The target is a lipocalin/cytosolic fatty-acid binding domain-containing protein from Metatheria.

Target sequence: MMKAVLLGGLLGLLWGSPVQADDVPLQDNFDNSKFQGMWYITAAASDDEDFLAMKDMMKMPVTFVTPLANGDLSVKIVFPGPDGGCQKVDAIFTKGAMPGQFSNPAMGQEDISVLSSDYKHYAILRIKMNKGPVQRVMMQLYCRSPELFAEGAQKMQMLAPKLNLNPSQGAIFPQSDECNSALTE

Starting minibinder sequence: DEELTEQMAILIKILFDFGGTKESLERILVEFMEKYGKEKMKSLLKMGKERYKDDPDFTEFLEDFYKKYLQ

Structure prediction before any mutation:
Amino acid sequence: MMKAVLLGGLLGLLWGSPVQADDVPLQDNFDNSKFQGMWYITAAASDDEDFLAMKDMMKMPVTFVTPLANGDLSVKIVFPGPDGGCQKVDAIFTKGAMPGQFSNPAMGQEDISVLSSDYKHYAILRIKMNKGPVQRVMMQLYCRSPELFAEGAQKMQMLAPKLNLNPSQGAIFPQSDECNSALTE
Amino acid sequence: DEELTEQMAILIKILFDFGGTKESLERILVEFMEKYGKEKMKSLLKMGKERYKDDPDFTEFLEDFYKKYLQ
């Protein structure tokens, strides 16, 4: 019995432990109402090939989060497009099993988790999506201002390896003026 | 122009994968079509369907757009 337990644990370590993705903590006692409002997406990292192709030409998105009475989040994302115009995307984060967990079942399965937030300065989000048999992951650093929040960036750097993300898969987004009018709406 | 069309196709795919509503993505595509014309939109849809042929949900979204606005 003890030999089987030791062999199972050792084999798990040798074969790319499944605990890596499941060890990332979630924000304790997440509060939708404190998460509401405007967030600048100052940085992101992902193993998604389309993100990697575009990341160095992307500029800082801004999101507007509105909690709904049923526990969902209504999200509007504005960002500069490749044609210099301002793009606006709507999303609904459907509440999941735990506070701070959401999904978007209308567009396929997407697992959205708030990993860490102090609500006043930063939030770190993890987004998982299934592309057939392959799962991709993104981590995003939300900030209340367009300046990168150093403590949040440090926490993102500490969490990224646990999601099998390295620095070359990330970008810090520059701010731009293309969406200024959308910011004052 | 071909570079812009490719960049827009990739952007729509990213937004599709990360949970943008089909209505908001459709709105982005309509604005692109109004700005650059139907022929440029057909090029975008053709490029997107070929680039992402392994994603049937996304290619169905692009085909539905074609049927609604370009057929």
């Amino acid at each position: 019995m003890m030999k089987a337990v030791l062999l199972g644990g050792l084999l798990g370590l040798l074969w790319g432990s499944p605990v890596q993705a499941d060890d990332v903590p979630l924000q304790d006692n997440f509060d939708n109402s404190k998460f509401q409002g405007m967030w600048y997406i100052t940085a992101a990292a992902s193993d998604d090939e389309d993100f990697l192709a575009m990341k160095d030409m992307m500029k800082m998105p801004v999101t507007f989060v509105t909690p709904l009475a049923n526990g969902d989040l209504s999200v509007k994302i504005v960002f500069p497009g490749p044609d210099g115009g301002c793009q606006k995307v709507d999303a609904i984060f459907t509440k999941g099993a735990m506070p701070g967990q959401f999904s978007n079942p209308a567009m396929g399965q997407e697992d959205i988790s708030v990993l860490s937030s102090d609500y006043k300065h930063y939030a770190i989000l993890r987004i998982k999506m299934n592309k057939g048999p392959v799962q991709r992951v993104m981590m995003q650093l939300y900030c209340r201002s367009p300046e990168l929040f150093a403590e949040g960036a440090q926490k993102m750097q500490m969490l990224a390896p646990k999601l099998n993300l390295n620095p070359s898969q990330g970008a810090i987004f520059p701010q731009s003026d293309e969406c200024n009018s959308a910011l004052t709406e | 122009d071909e570079e812009l069309t490719e960049q827009m196709a990739i952007l729509i795919k990213i937004l599709f994968d990360f949970g943008g509503t089909k209505e908001s993505l459709e709105r982005i595509l309509v604005e692109f079509m109004e700005k650059y014309g139907k022929e440029k939109m057909k090029s975008l849809l053709k490029m997107g369907k070929e680039r992402y042929k392994d994603d049937p949900d996304f290619t169905e979204f692009l085909e539905d757009f074609y049927k609604k606005y370009l057929q």

All structures and binding outcomes here are computed predictions, not experimental measurements.

The first step, D17T, is predicted to leave the binder sticking to the target about as tightly as before. In helix 1, D17 forms a salt bridge with target K131 but lies near the like charges of target D48 and D50. Threonine only grazes target M129, and the bridge from binder R51 to target D50 also disappears. Lost attraction may offset relieved repulsion. The starting sequence remains the working design.

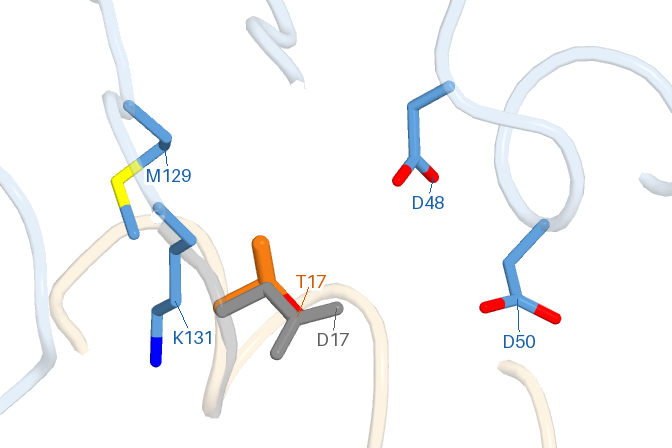
D17T beside target D48, D50, M129 and K131, with the old side chain gray, the new one orange and target residues blue. Throughout, dashed lines are the polar contacts of just the one model drawn; the text goes by what most predictions agree on, which may be fewer bonds.

M8F is likely, relative to the working design, beneficial for binding. In helix 1, methionine rests against target loop residue P82, whereas phenylalanine covers both P82 and D83. The broader ring probably fits this loop better, even though binder L11 loses target P82 and binder K22 loses target M107. M8F is carried forward.

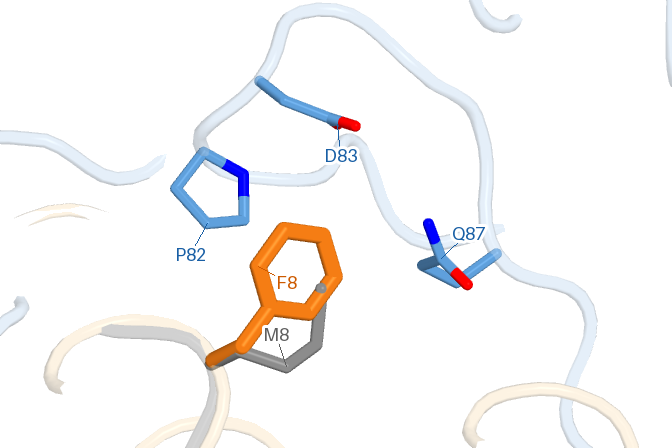
M8F beside target P82, D83 and Q87.

The F18W+G20I+R27W+I28L variant is predicted to bind worse and is dropped. At the end of helix 1, W18 keeps target M138 but trades I127 and M129 for M58. In helix 2, W27 gives up the salt bridge to target D90, while L28 still meets target Q87. Loop residue I20 settles against target V89 and D90. The losses at 18 and 27 are plausible causes, but neither is isolated.

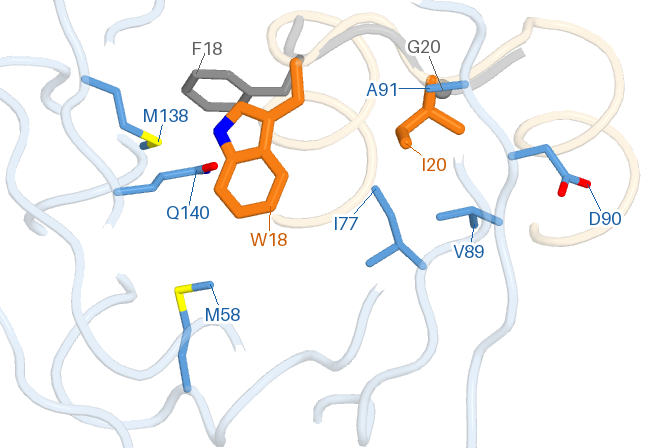
F18W and G20I among target M58, I77, V89, D90 and M138.

Binding-wise, the T21M variant is essentially unchanged in the prediction. This binder loop position keeps its backbone-to-backbone hydrogen bond with target D90. Methionine loses threonine's additional bond to that backbone but reaches target A91 and I92, apparently an even exchange. T21 stays.

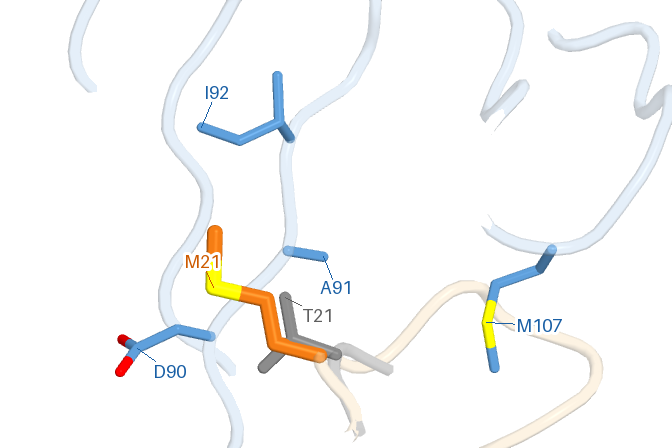
T21M beside target D90, A91, I92 and M107.

F8M+R51A makes predicted binding far weaker. The mutations remove the ring lying against target P82 and D83 and the helix 3 arginine that pairs with target D50. The variant cannot be placed reliably on the target, so its contacts are unknown. Undoing M8F probably contributes, but the share due to R51A is unresolved. Neither is kept.

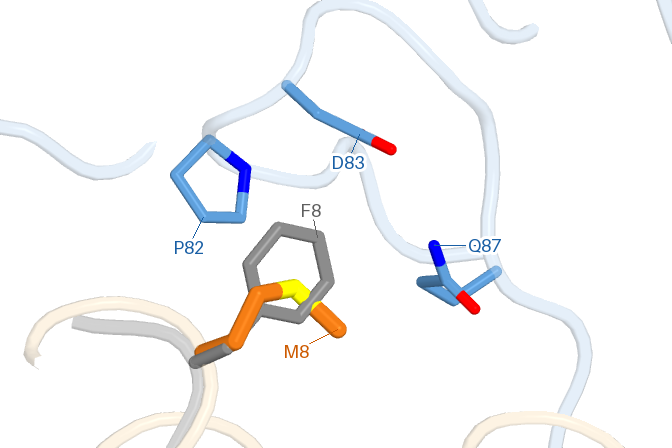
F8M with target P82, D83 and Q87.

Put simply, F8K+G19Q+E31K+K42R is expected to make the binder stick far less tightly. No dependable bound arrangement emerges. Beforehand, F8 covers target P82 and D83, the backbone of loop residue G19 hydrogen-bonds to target N104, E31 brushes target Q87, and K42 has no lasting contact. Losing the ring or crowding the glycine site could explain the result. The working design stands.

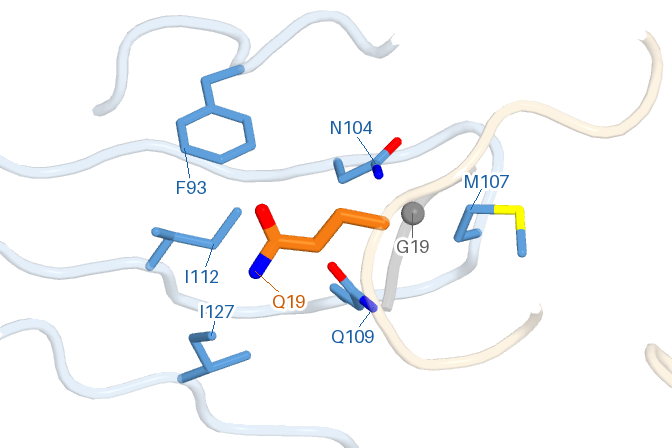
G19Q among target F93, N104, M107, Q109, I112 and I127.

L11M+K22L is likely to benefit binding relative to the working design. In helix 1, L11 contacts target F79, while the longer, more flexible methionine also reaches P82 and Q87. Position 22, in helix 2, has no persistent contact before or after. The contacts thus point to M11, although the mutations are not tested apart. Both are carried forward.

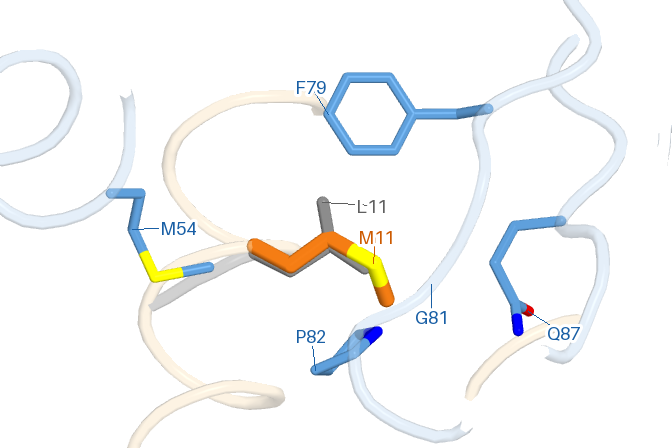
L11M beside target M54, F79, G81, P82 and Q87.

The A9L+G20I+K42R+K67R variant is a keeper, predicted to bind better. Where G20 only skims the target, isoleucine sets a hydrophobic side chain against target V89. Binder I28 also gains V89, while binder L15 loses it and T21 loses its extra hydrogen bond to target D90. Positions 9, 42 and 67, in helices 1, 3 and 4, form no lasting contacts either way. I20 is the most visible explanation, though an unproven one, and all four mutations enter the working design.

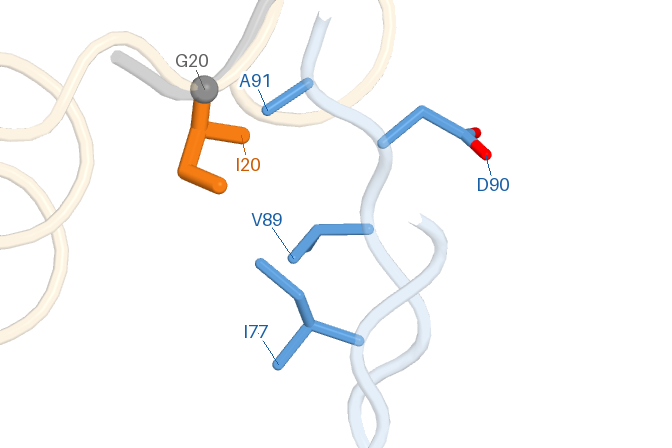
G20I beside target I77, V89, D90 and A91.

In modelled binding, the D17T+T21Q+I28V variant is improved. T17 gives up the bridge to target K131 and removes a negative charge near target D48 and D50. Nearby, binder K13 now pairs with D50, binder I14 gains target F51, and binder F18 shifts from target M129 to D48. Q21 preserves the backbone bond to target D90, and the smaller V28 draws back from target Q87 and V89. Better charge matching may help, but D17T alone was neutral earlier, so the accompanying mutations or the changed background probably matter. All three are adopted.

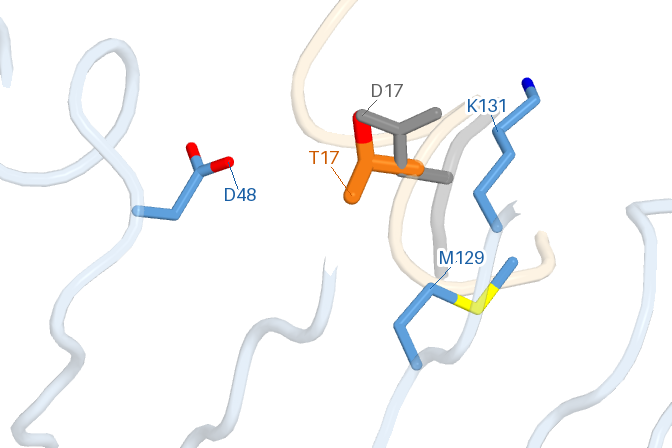
D17T with target D48, M129 and K131.

V28T makes computed binding no different overall. Valine and the similarly shaped threonine both only graze target Q87 and V89 from helix 2, which may be why the added polarity matters little. The working design retains V28.

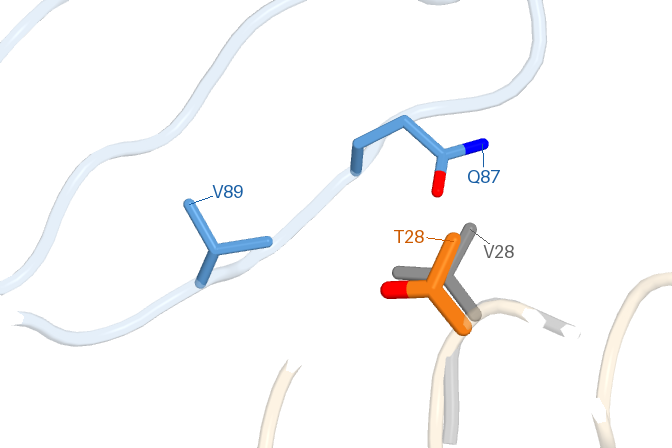
V28T beside target Q87 and V89.

T17M+Q21F+R27L+K35S is predicted to make the binder hold the target much less tightly. M17 lies against target D48 and K131, and F21 adds target A91 and I92 while keeping its backbone bond. However, helix 2 loses the salt bridges from R27 to target D90 and from K35 to target D83, along with R27's hydrogen bond to the target K88 backbone. Binder K13 also parts from target D50. The added nonpolar contact seemingly cannot replace these charge pairs, and the variant is discarded.

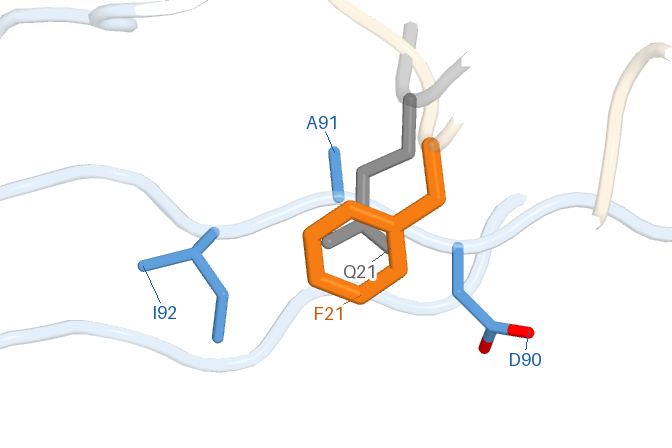
Q21F beside target D90, A91 and I92.

L4Q+F8N is likely detrimental to binding compared with the working design. L4 and F8, a turn apart in helix 1, both lean on target P82 and D83. Their replacements each hydrogen-bond to D83 but leave P82, suggesting that nonpolar cover of the proline is worth more than the new bonds. L4 and F8 stay.

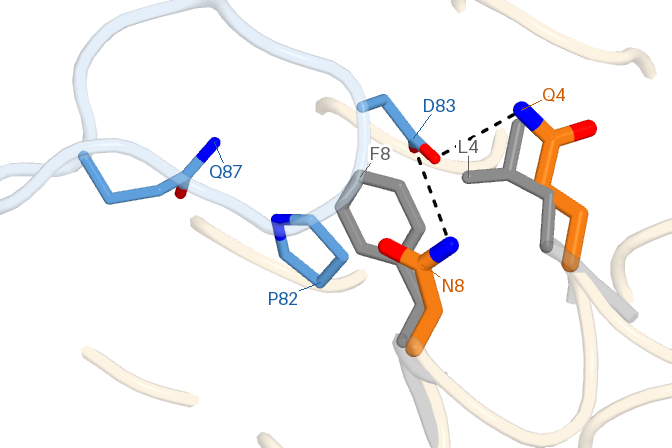
L4Q and F8N beside target P82, D83 and Q87.

The I10M+T17W variant is set aside, with worse binding predicted. In helix 1, M10 meets target D50 and M54 just as isoleucine does. W17 spreads across target M129, K131, V134 and R136, but binder K13 loses its bridge to D50 and binder Q7 loses M54. The bulky ring may disturb neighboring interactions, although an effect of M10 cannot be excluded.

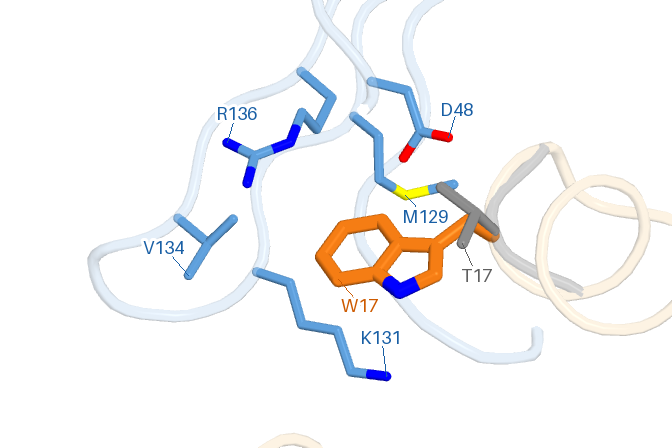
T17W among target D48, M129, K131, V134 and R136.

For binding, the T17D+I20G+Q21T+L22P variant is predicted to be impaired. D17 regains the bridge to target K131 but again sits near acidic D48 and D50, and binder K13 loses D50. G20 gives up close contact with target V89 and D90, and P22 loses the contact that L22 now makes with target M107. T21 recovers its extra bond to the D90 backbone, apparently too little to compensate. None is retained.

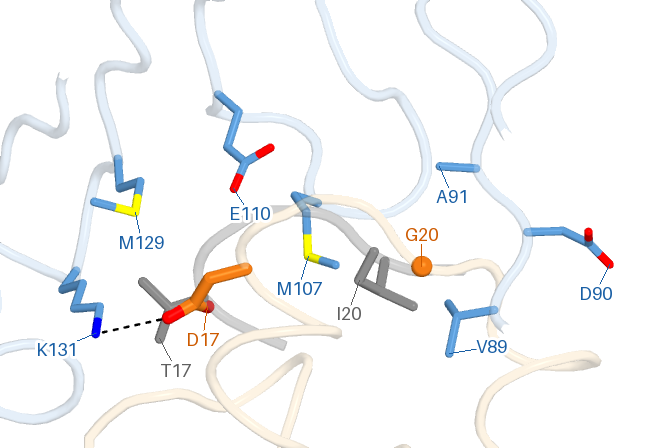
I20G and T17D among target V89, D90, M107, M129 and K131.

F8R+F16Y+D57R makes modelled binding weaker. R8 forms a salt bridge with target D83 but leaves P82, while Y16 keeps phenylalanine's contact with target M107. In binder helix 4, D57R reverses a charge, breaking the bridge to target K131 and only brushing M107 and G108. Either loss could account for the decline, and the variant is dropped.

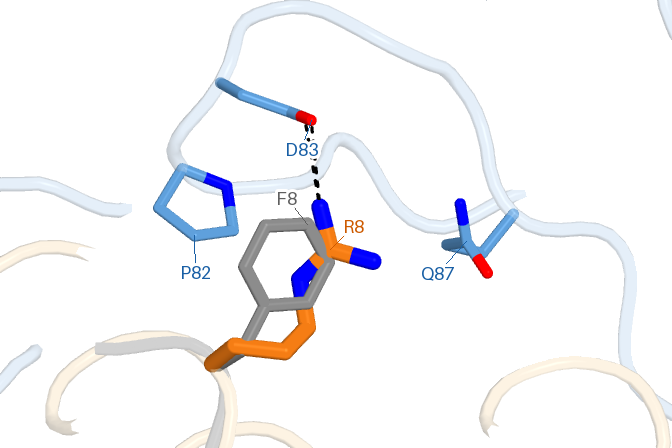
F8R beside target P82, D83 and Q87.

The best design overall is the working design from the ninth step, carrying M8F+A9L+L11M+D17T+G20I+T21Q+K22L+I28V+K42R+K67R. It is predicted to bind far better than the start, with a confidently modelled interface.

Final sequence: DEELTEQFLIMIKILFTFGIQLESLERVLVEFMEKYGKEKMRSLLKMGKERYKDDPDFTEFLEDFYRKYLQ

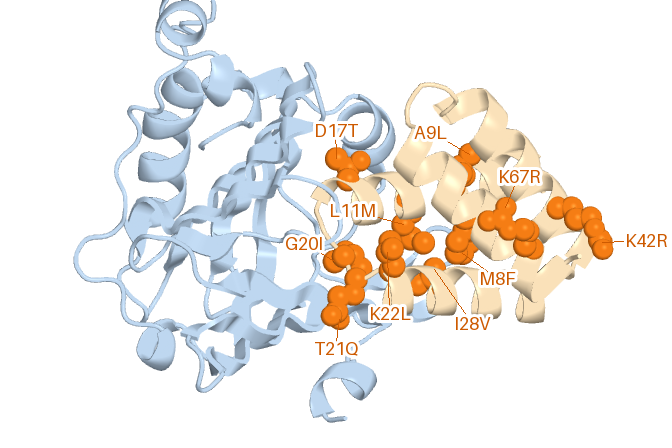
The final complex, with the target pale blue, the binder pale orange and side chains that differ from the start as orange spheres.

The predictions favor a binder with a largely hydrophobic face on helix 1. The clearest preference is for phenylalanine at position 8, which joins L4 over target P82 and D83. Methionine at 11 and leucine at 15 meet target F79, I10 and I14 cover target M54, F16 meets target M107, and F18 reaches target I127 and M138. In the following loop, the favored design has glycine at 19 bonding to target N104 and isoleucine at 20 against target V89. Position 21 holds target D90 through its backbone with every side chain tried, and position 28 accepts valine or threonine.

Around this core, the predictions favor complementary charges: binder K13, R27 and K35 opposite target D50, D90 and D83, respectively, and binder D55 and D57 opposite target K131, with a small neutral residue at 17. They disfavor polar replacements at 4 and 8, tryptophan at 17 or 18, glutamine at 19, and trading the helix 2 salt bridges for nonpolar contact elsewhere. Most of these preferences come from combined mutations, so they are less certain for any single position.